The target is a bacterial four-helix bundle protein: MQEERRSISSYRDLVVWNAAVDLAVNCYDITTRFPAHELYGMTSQIRRSSTSIAANIAEGHGRESTGAFIQFLRIAQGSLKELETHMVISGRVGLIGQQEMDDILMKASHIGKMLRSMTRSLQRRTS

The starting design is a 63-residue minibinder: MDIEEEFSELLDELYFYGGDKEALEDIAKKIADFFSKFSREELYEIFAEDDLDIIYEYAKENR

Predicted complex (target, then binder):
Amino acid sequence: MQEERRSISSYRDLVVWNAAVDLAVNCYDITTRFPAHELYGMTSQIRRSSTSIAANIAEGHGRESTGAFIQFLRIAQGSLKELETHMVISGRVGLIGQQEMDDILMKASHIGKMLRSMTRSLQRRTS
Amino acid sequence: MDIEEEFSELLDELYFYGGDKEALEDIAKKIADFFSKFSREELYEIFAEDDLDIIYEYAKENR
């Protein structure tokens, strides 16, 4: 018996949104230890890029069309790559340790895989 | 149901309902059942590595 596709009920049901929120929370925690002179530098950049991932996923879910949803998933992917870059830089300049950087990059890689997979799934359905 | 349709439906269910704890528990059981029917080698020949990597995380249980 073929299983019926469920209707979307809330952006909070999206596994990728929950993962992105968790990543943003981790980024807030890590940046609390950054020096005060980074408050408007790397601290601000990391917090902005990390929260943008979840925000764009939620925005896309609220759109009327699948094409618009895909567009926002791609925007979220851009924010994810920006965050990864900030993490690499933060590690190289000594703002975070290697293990902290690697942990965040692994979680970011996971979200990236989900964003790509969701985009493919949505594109298949519109074809 | 062919293997590609079943896999696609599992991914959709995971992505759109997997944020709910009770739904995720049910989805994880369906994923484990899917992997009991097909070898890892068969799946990696057919499906994208990224898709399988994600799904395998939800199939990890005491097996």

The site combines two parts of the target. One runs from a loop at Ser7 into a helical stretch around Asp13, Leu14 and Val15. The other is a positively charged helix face from His110 to Arg125, which also presents Met114, Ser117 and Met118.

The binder meets these with its first and fourth helices. On the first, Ser8 and Asp12 make polar contacts, Tyr15 and Phe16 pack against hydrophobic side chains, and a loop with Gly18 and Gly19 follows. On the fourth, Asp50, Asp51 and Asp53 pair with positive charges, beside Ile54 and Glu57.

All structures and binding effects here come from computation, not experiment. Each round is compared with the reference, the best design so far, which is initially the starting design.

Round 1 puts aspartate in place of the binder's Glu9 and leucine in place of Gly19. Computed binding goes down sharply, and the reference stays. Glu9 has no lasting target contact, while Gly19 hydrogen-bonds, backbone to backbone, with the target's Asp13. The variant cannot be placed reliably, so its contacts are unknown. Glycine allows backbone angles that leucine resists, which may matter in this loop.

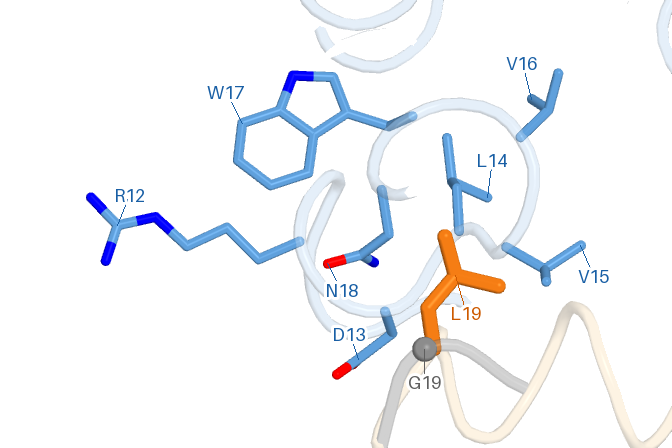
Leucine in place of Gly19, overlaid on the reference pose near the target's Asp13 and Val15, with the old residue gray, the new one orange and target residues blue. These views use one predicted model apiece and draw its polar contacts as dashes; some don't hold up in repeat predictions, and the text doesn't count them.

Round 2 tries aspartate in place of the binder's Glu5 and asparagine in place of Asp50. The pair is predicted to destabilize the complex greatly and is dropped. Glu5 has no regular partner, but Asp50 rests against the target's Lys113 and forms a salt bridge with Arg116. No dependable pose emerges. Asparagine keeps the shape without the charge, so losing that bridge is a plausible cause.

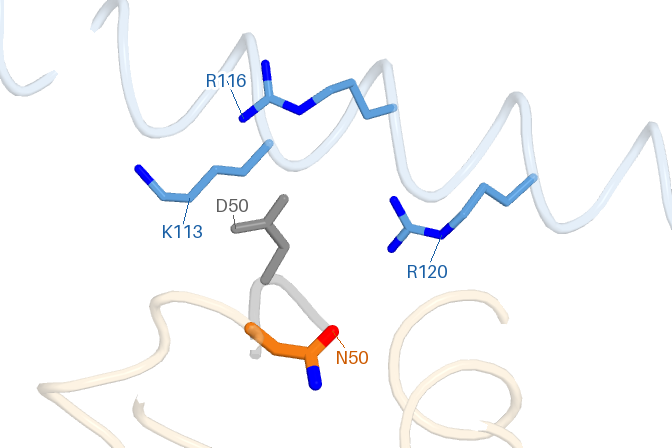
Asparagine in place of Asp50, with the target's Lys113, Arg116 and Arg120.

In round 3, the binder takes phenylalanine in place of Tyr15 and isoleucine in place of Phe16. The predicted effect is strongly negative, and neither is kept. Tyr15 lies against the target's Val15, Ser117 and Met118, hydrogen-bonding to Ser117 and the Val15 backbone. Phe16 touches the target's Leu14, Phe69 and Met118. The new arrangement is uncertain, but removing a hydroxyl or a broad ring could each weaken this central patch.

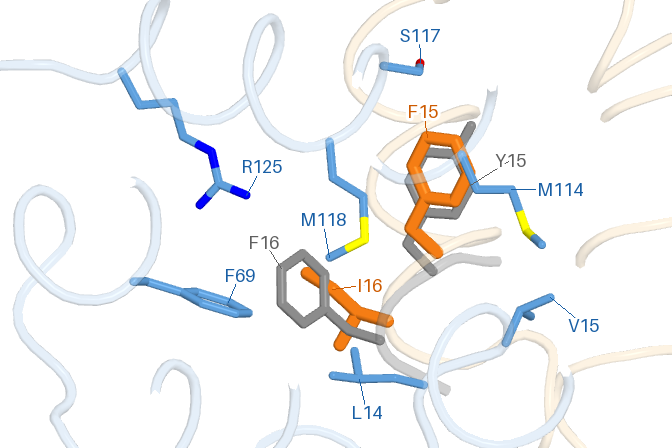
Phenylalanine in place of Tyr15 and isoleucine in place of Phe16, with the target's Leu14, Val15, Ser117 and Met118.

Round 4 introduces tyrosine in place of both Gly19 and Ile54 of the binder. Computed binding falls a long way, so the reference holds. Ile54 normally nestles against the target's Lys113 and Met114. With no trustworthy pose, we can only infer that a large ring crowds that spot, disturbs the glycine loop beside the target's Asp13, or both.

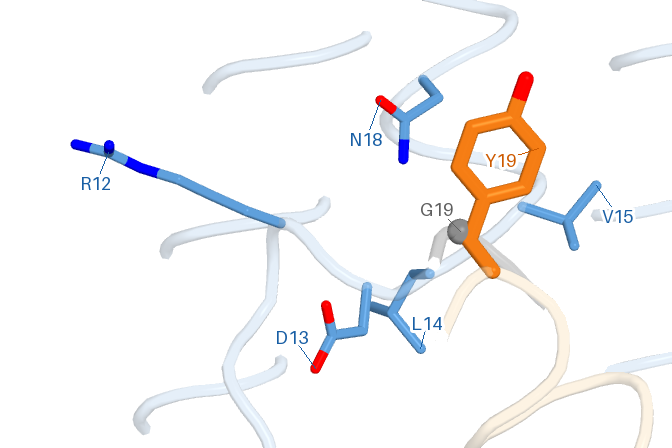
Tyrosine in place of Gly19, near the target's Arg12, Asp13 and Asn18.

Round 5 has alanine in place of the binder's Glu13 and leucine in place of Phe16. A large destabilization is predicted, and the swaps are discarded. The variant's position is unresolved. Since Glu13 has no steady partner, suspicion falls on Phe16: leucine is hydrophobic too, but may cover the target's Leu14 and Met118 less well than a flat ring.

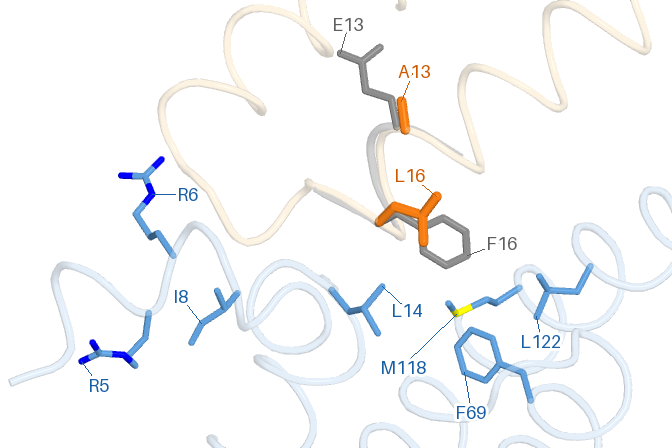
Leucine in place of Phe16 and alanine in place of Glu13, with the target's Leu14, Phe69 and Met118.

Round 6 uses lysine in place of the binder's Tyr17 and glutamine in place of Glu57. Computed binding is essentially unchanged, and the reference is retained. Tyr17's hydrogen bond to the backbone of the target's Ser7 gives way to a glancing contact with Asp13. Glu57's hydrogen bond to the target's His110 likewise fades to a light touch, and Phe16 loses the target's Phe69. These contacts appear dispensable, unless the swaps offset each other.

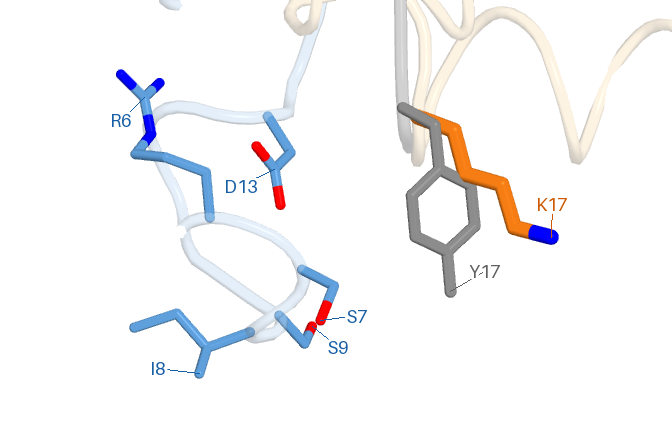
Lysine in place of Tyr17, near the target's Ser7, Ser9 and Asp13.

In round 7, the binder receives glutamine in place of Met1 and proline in place of Ala23. The predicted effect is negative, and both are left behind. Neither original residue holds onto the target, and the variant has no reliable pose, so contacts do not explain the result. Proline may disturb the binder's second helix, since it lacks a backbone amide hydrogen.

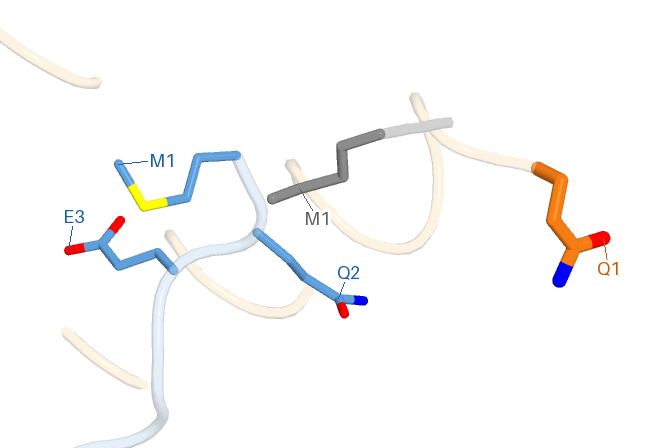
Glutamine in place of Met1, overlaid on the reference pose, with the target's Met1, Gln2 and Glu3.

Round 8 places tyrosine in place of the binder's Ser8 and phenylalanine in place of Asp51. Computed binding goes down steeply, leaving the reference as it is. Ser8 hydrogen-bonds to the target's Arg124, while Asp51 bonds to Ser117 and pairs with Arg120. The new contacts are undetermined, but phenylalanine can take over neither of Asp51's polar roles, a likely cost.

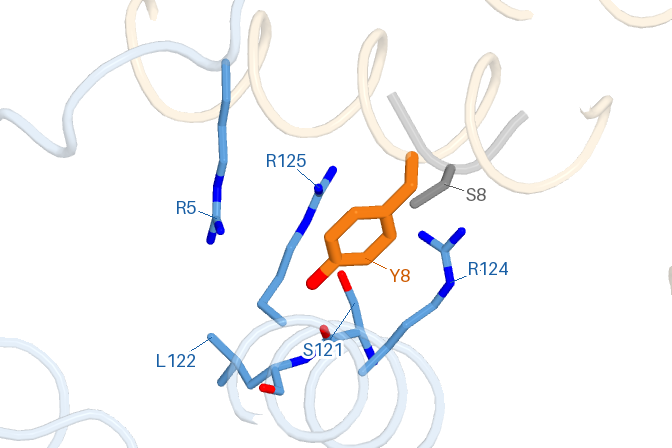
Tyrosine in place of Ser8, overlaid on the reference pose, near the target's Ser121, Arg124 and Arg125.

Round 9 brings phenylalanine in place of the binder's Leu11 and histidine in place of Tyr17. This is predicted to destabilize the complex severely and is not adopted. Leu11 only grazes the target's Ser117, and no convincing pose is found for the variant. Because Tyr17's bond to the target's Ser7 seemed expendable in round 6, added bulk at position 11 is a reasonable suspect.

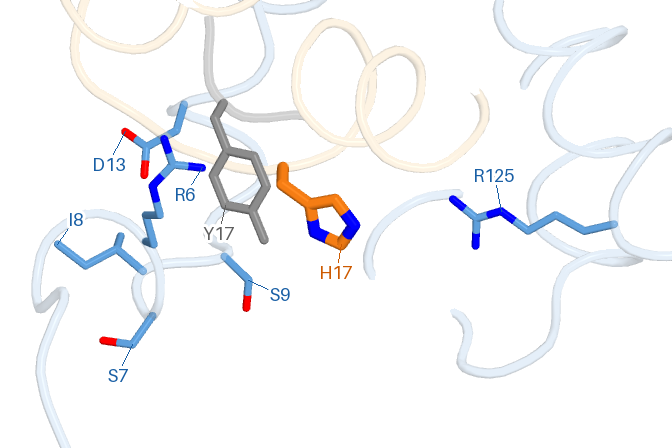
Histidine in place of Tyr17, near the target's Ser7, Ser9 and Asp13.

Round 10 tests isoleucine in place of the binder's Gly19 and leucine in place of Glu57. The predicted effect is heavily negative, and the reference stands. Leucine cannot reproduce Glu57's hydrogen bond to the target's His110, though that bond appeared optional earlier. The pose is uncertain, as with both previous Gly19 variants, suggesting that the loop against the target's Asp13 tolerates bulk poorly.

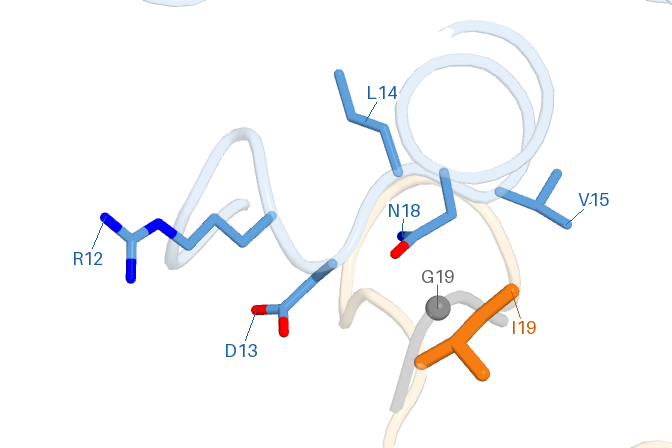
Isoleucine in place of Gly19, overlaid on the reference pose, near the target's Asp13 and Val15.

In round 11, the binder carries glutamine in place of Glu5 and isoleucine in place of Tyr17. Computed binding goes down, and the pair is set aside. Glu5 has no contact to lose, and isoleucine's side chain cannot bond to the target's Ser7. Yet the lysine variant loses that bond harmlessly, so, lacking a firm pose, the decline remains unexplained.

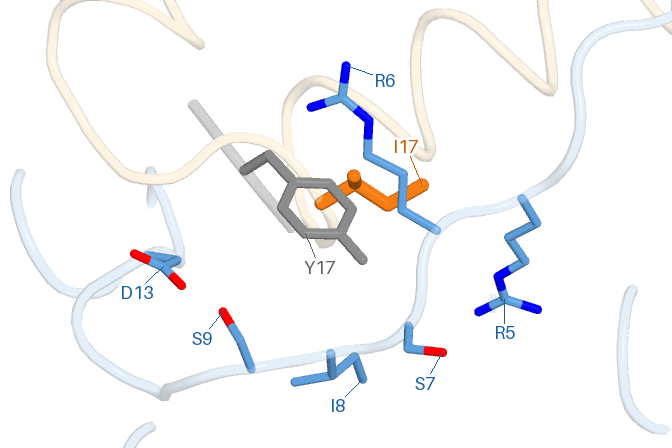
Isoleucine in place of Tyr17, overlaid on the reference pose, near the target's Ser7 and Ser9.

Round 12 combines aspartate in place of the binder's Glu13 with serine in place of Asp50. The complex is predicted to be much less stable, so nothing carries forward. The model settles on no clear placement. Like asparagine, serine removes the charge facing the target's Arg116, although aspartate, a poorer helix former than glutamate, could also unsettle the binder's first helix.

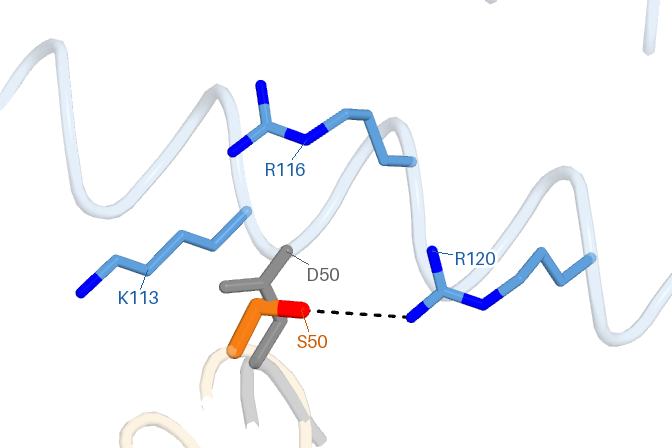
Serine in place of Asp50, with the target's Lys113, Arg116 and Arg120.

Round 13 pairs isoleucine in place of the binder's Phe16 with tyrosine in place of Ala23. Computed binding drops substantially, and the reference remains. Ala23 has no persistent target contact, and the variant's pose is unreliable. Every aliphatic replacement of Phe16 has accompanied a large predicted loss, which suggests that the surface around the target's Leu14 and Met118 prefers its ring.

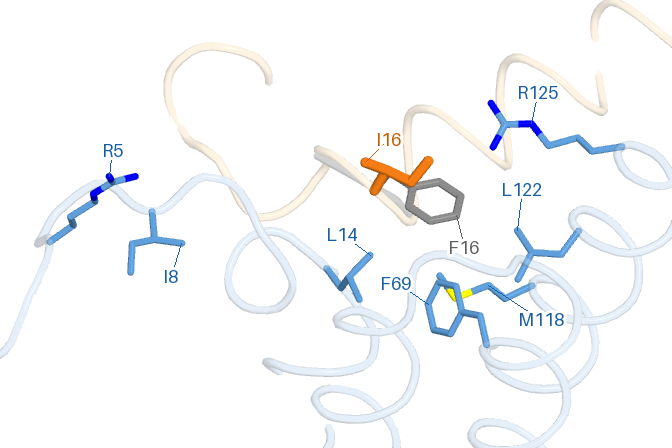
Isoleucine in place of Phe16, with the target's Leu14, Phe69 and Met118.

Round 14 installs histidine in place of both Ser8 and Tyr15 of the binder. Computed binding goes up sharply, and this design becomes the reference. His8 lies against the target's Arg124, where serine made a hydrogen bond. His15 gives up packing against the target's Val15 but keeps the backbone bond to it, the hydrogen bond to Ser117, and contact with Ser117 and Met118.

Elsewhere, the binder's Phe16 trades the target's Phe69 for Arg125, and Tyr58 gains contact with the target's Met114. A smaller ring that still hydrogen-bonds may let the binder settle more closely, but the two histidines' contributions cannot be separated.

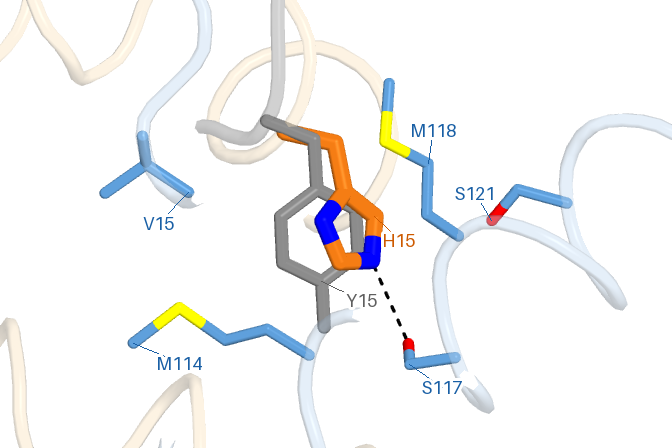
Histidine in place of Tyr15, with the target's Val15, Ser117 and Met118.

Round 15 puts lysine in place of the binder's His15 and histidine in place of Asp20. The predicted effect is strongly negative, so the round 14 design stays. Asp20 sits near the like-charged Asp13 of the target, but any relief from removing it is not evident, and no credible pose results. Flexible, charged lysine is probably a poor substitute for a ring beside the target's Met118.

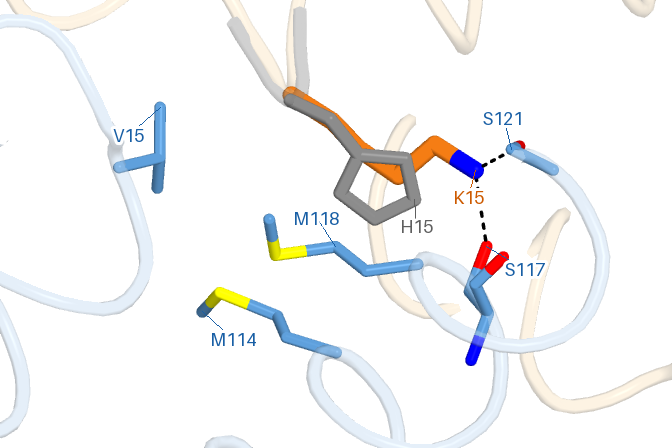
Lysine in place of His15, with the target's Met114, Ser117 and Met118.

Round 16 tries phenylalanine in place of the binder's His15 and valine in place of Ile54. The swaps are predicted to destabilize the complex markedly and are dropped. Val54 still touches the target's Lys113 and Met114. Phe15 contacts the target's Met114, Ser117 and Met118, but the hydrogen bonds to Ser117 and the Val15 backbone disappear.

The binder's Phe16 and Tyr17 also lose the target's Leu14 and Ser9, respectively, and Asp20 is no longer close to the target's Asp13. Together with round 3, this suggests that hydrophobic packing alone is insufficient at position 15.

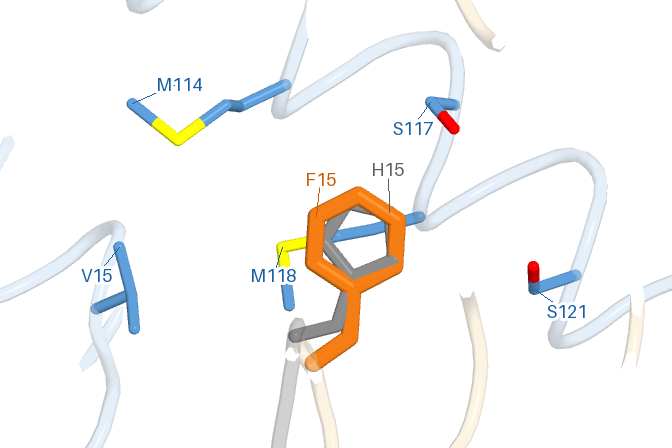
Phenylalanine in place of His15, with the target's Val15, Met114, Ser117 and Met118.

In round 17, the binder has asparagine in place of Asp20 and lysine in place of Ile54. Computed binding goes far down, and the reference is unchanged. The pose is again uncertain. Asparagine should ease repulsion from the target's Asp13, but lysine puts a positive charge where isoleucine touches the target's Lys113 and Met114, a likely mismatch with both.

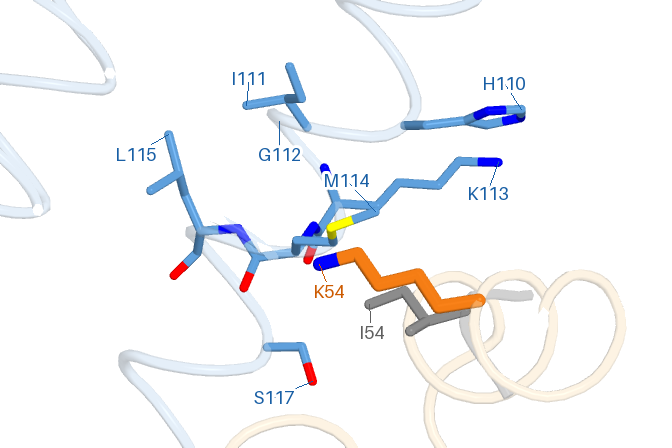
Lysine in place of Ile54, overlaid on the reference pose, near the target's His110, Lys113 and Met114.

Round 18 uses proline in place of the binder's Ala48 and valine in place of Tyr58. The predicted effect is positive, and both swaps join the reference. In its loop, Pro48 rests against the target's Arg120, which alanine only brushes. Val58 gives up tyrosine's contacts with the target's Val15 and Met114.

Meanwhile, the binder's Leu14 reaches the target's Val15, His15 gains a hydrogen bond to the target's Met118 backbone, and Ile54 meets the target's His110. Proline may steady the loop, or the smaller valine may let its neighbors approach; neither is tested alone.

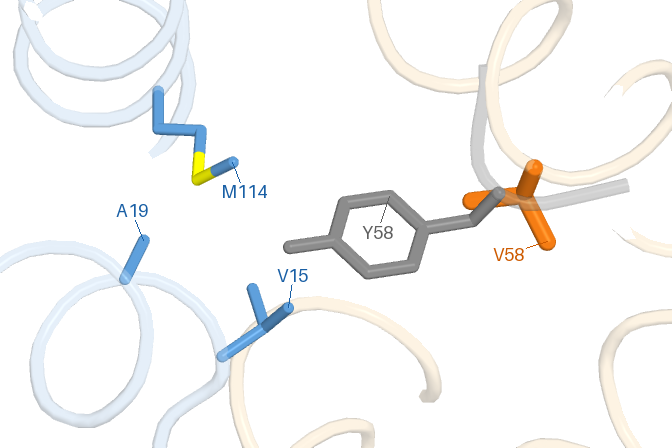
Valine in place of Tyr58, with the target's Val15, Ala19 and Met114.

The round 18 design, with His8, His15, Pro48 and Val58, is the best overall. It has a confidently modelled interface and is predicted to bind far better than the start: MDIEEEFHELLDELHFYGGDKEALEDIAKKIADFFSKFSREELYEIFPEDDLDIIYEVAKENR

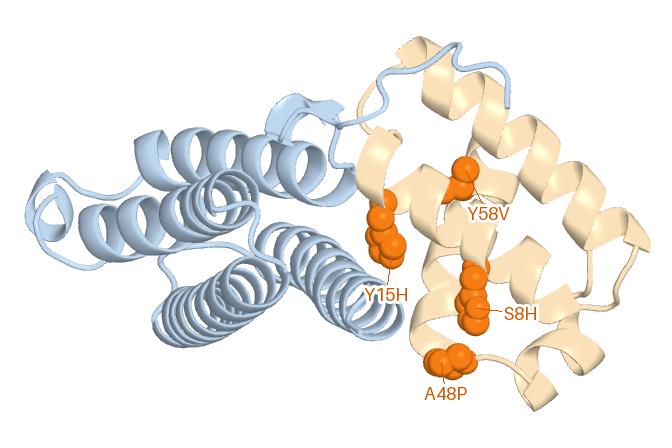
The final complex, with the target pale blue, the binder pale orange and side chains that differ from the start as orange spheres.

For this target, the predictions favor a hydrophobic center with precise hydrogen bonds, flanked by acids. Binder position 15 suits a compact, hydrogen-bonding ring, histidine, against the target's Ser117 and Met118. Position 16 suits phenylalanine against the target's Leu14, Met118, Leu122 and Arg125, and position 54 suits isoleucine against its Lys113 and Met114. Glycines at 18 and 19 present their backbone to the target's Asp13.

Around this center, the binder's Asp12 pairs with the target's Arg124 and Arg125, while Asp50, Asp51 and Asp53 meet its Lys113, Arg116 and Arg120. His8 and Pro48 add packing against the target's arginines, and a small residue is acceptable at 58. Positions 17 and 57 accept lysine and glutamine together, though other replacements there come with predicted losses.

The predictions disfavor bulk at 19, phenylalanine or lysine at 15, aliphatic residues at 16, neutral residues at 50 or 51, and tyrosine, valine or lysine at 54. Since every swap comes with a partner, each of these preferences is an inference.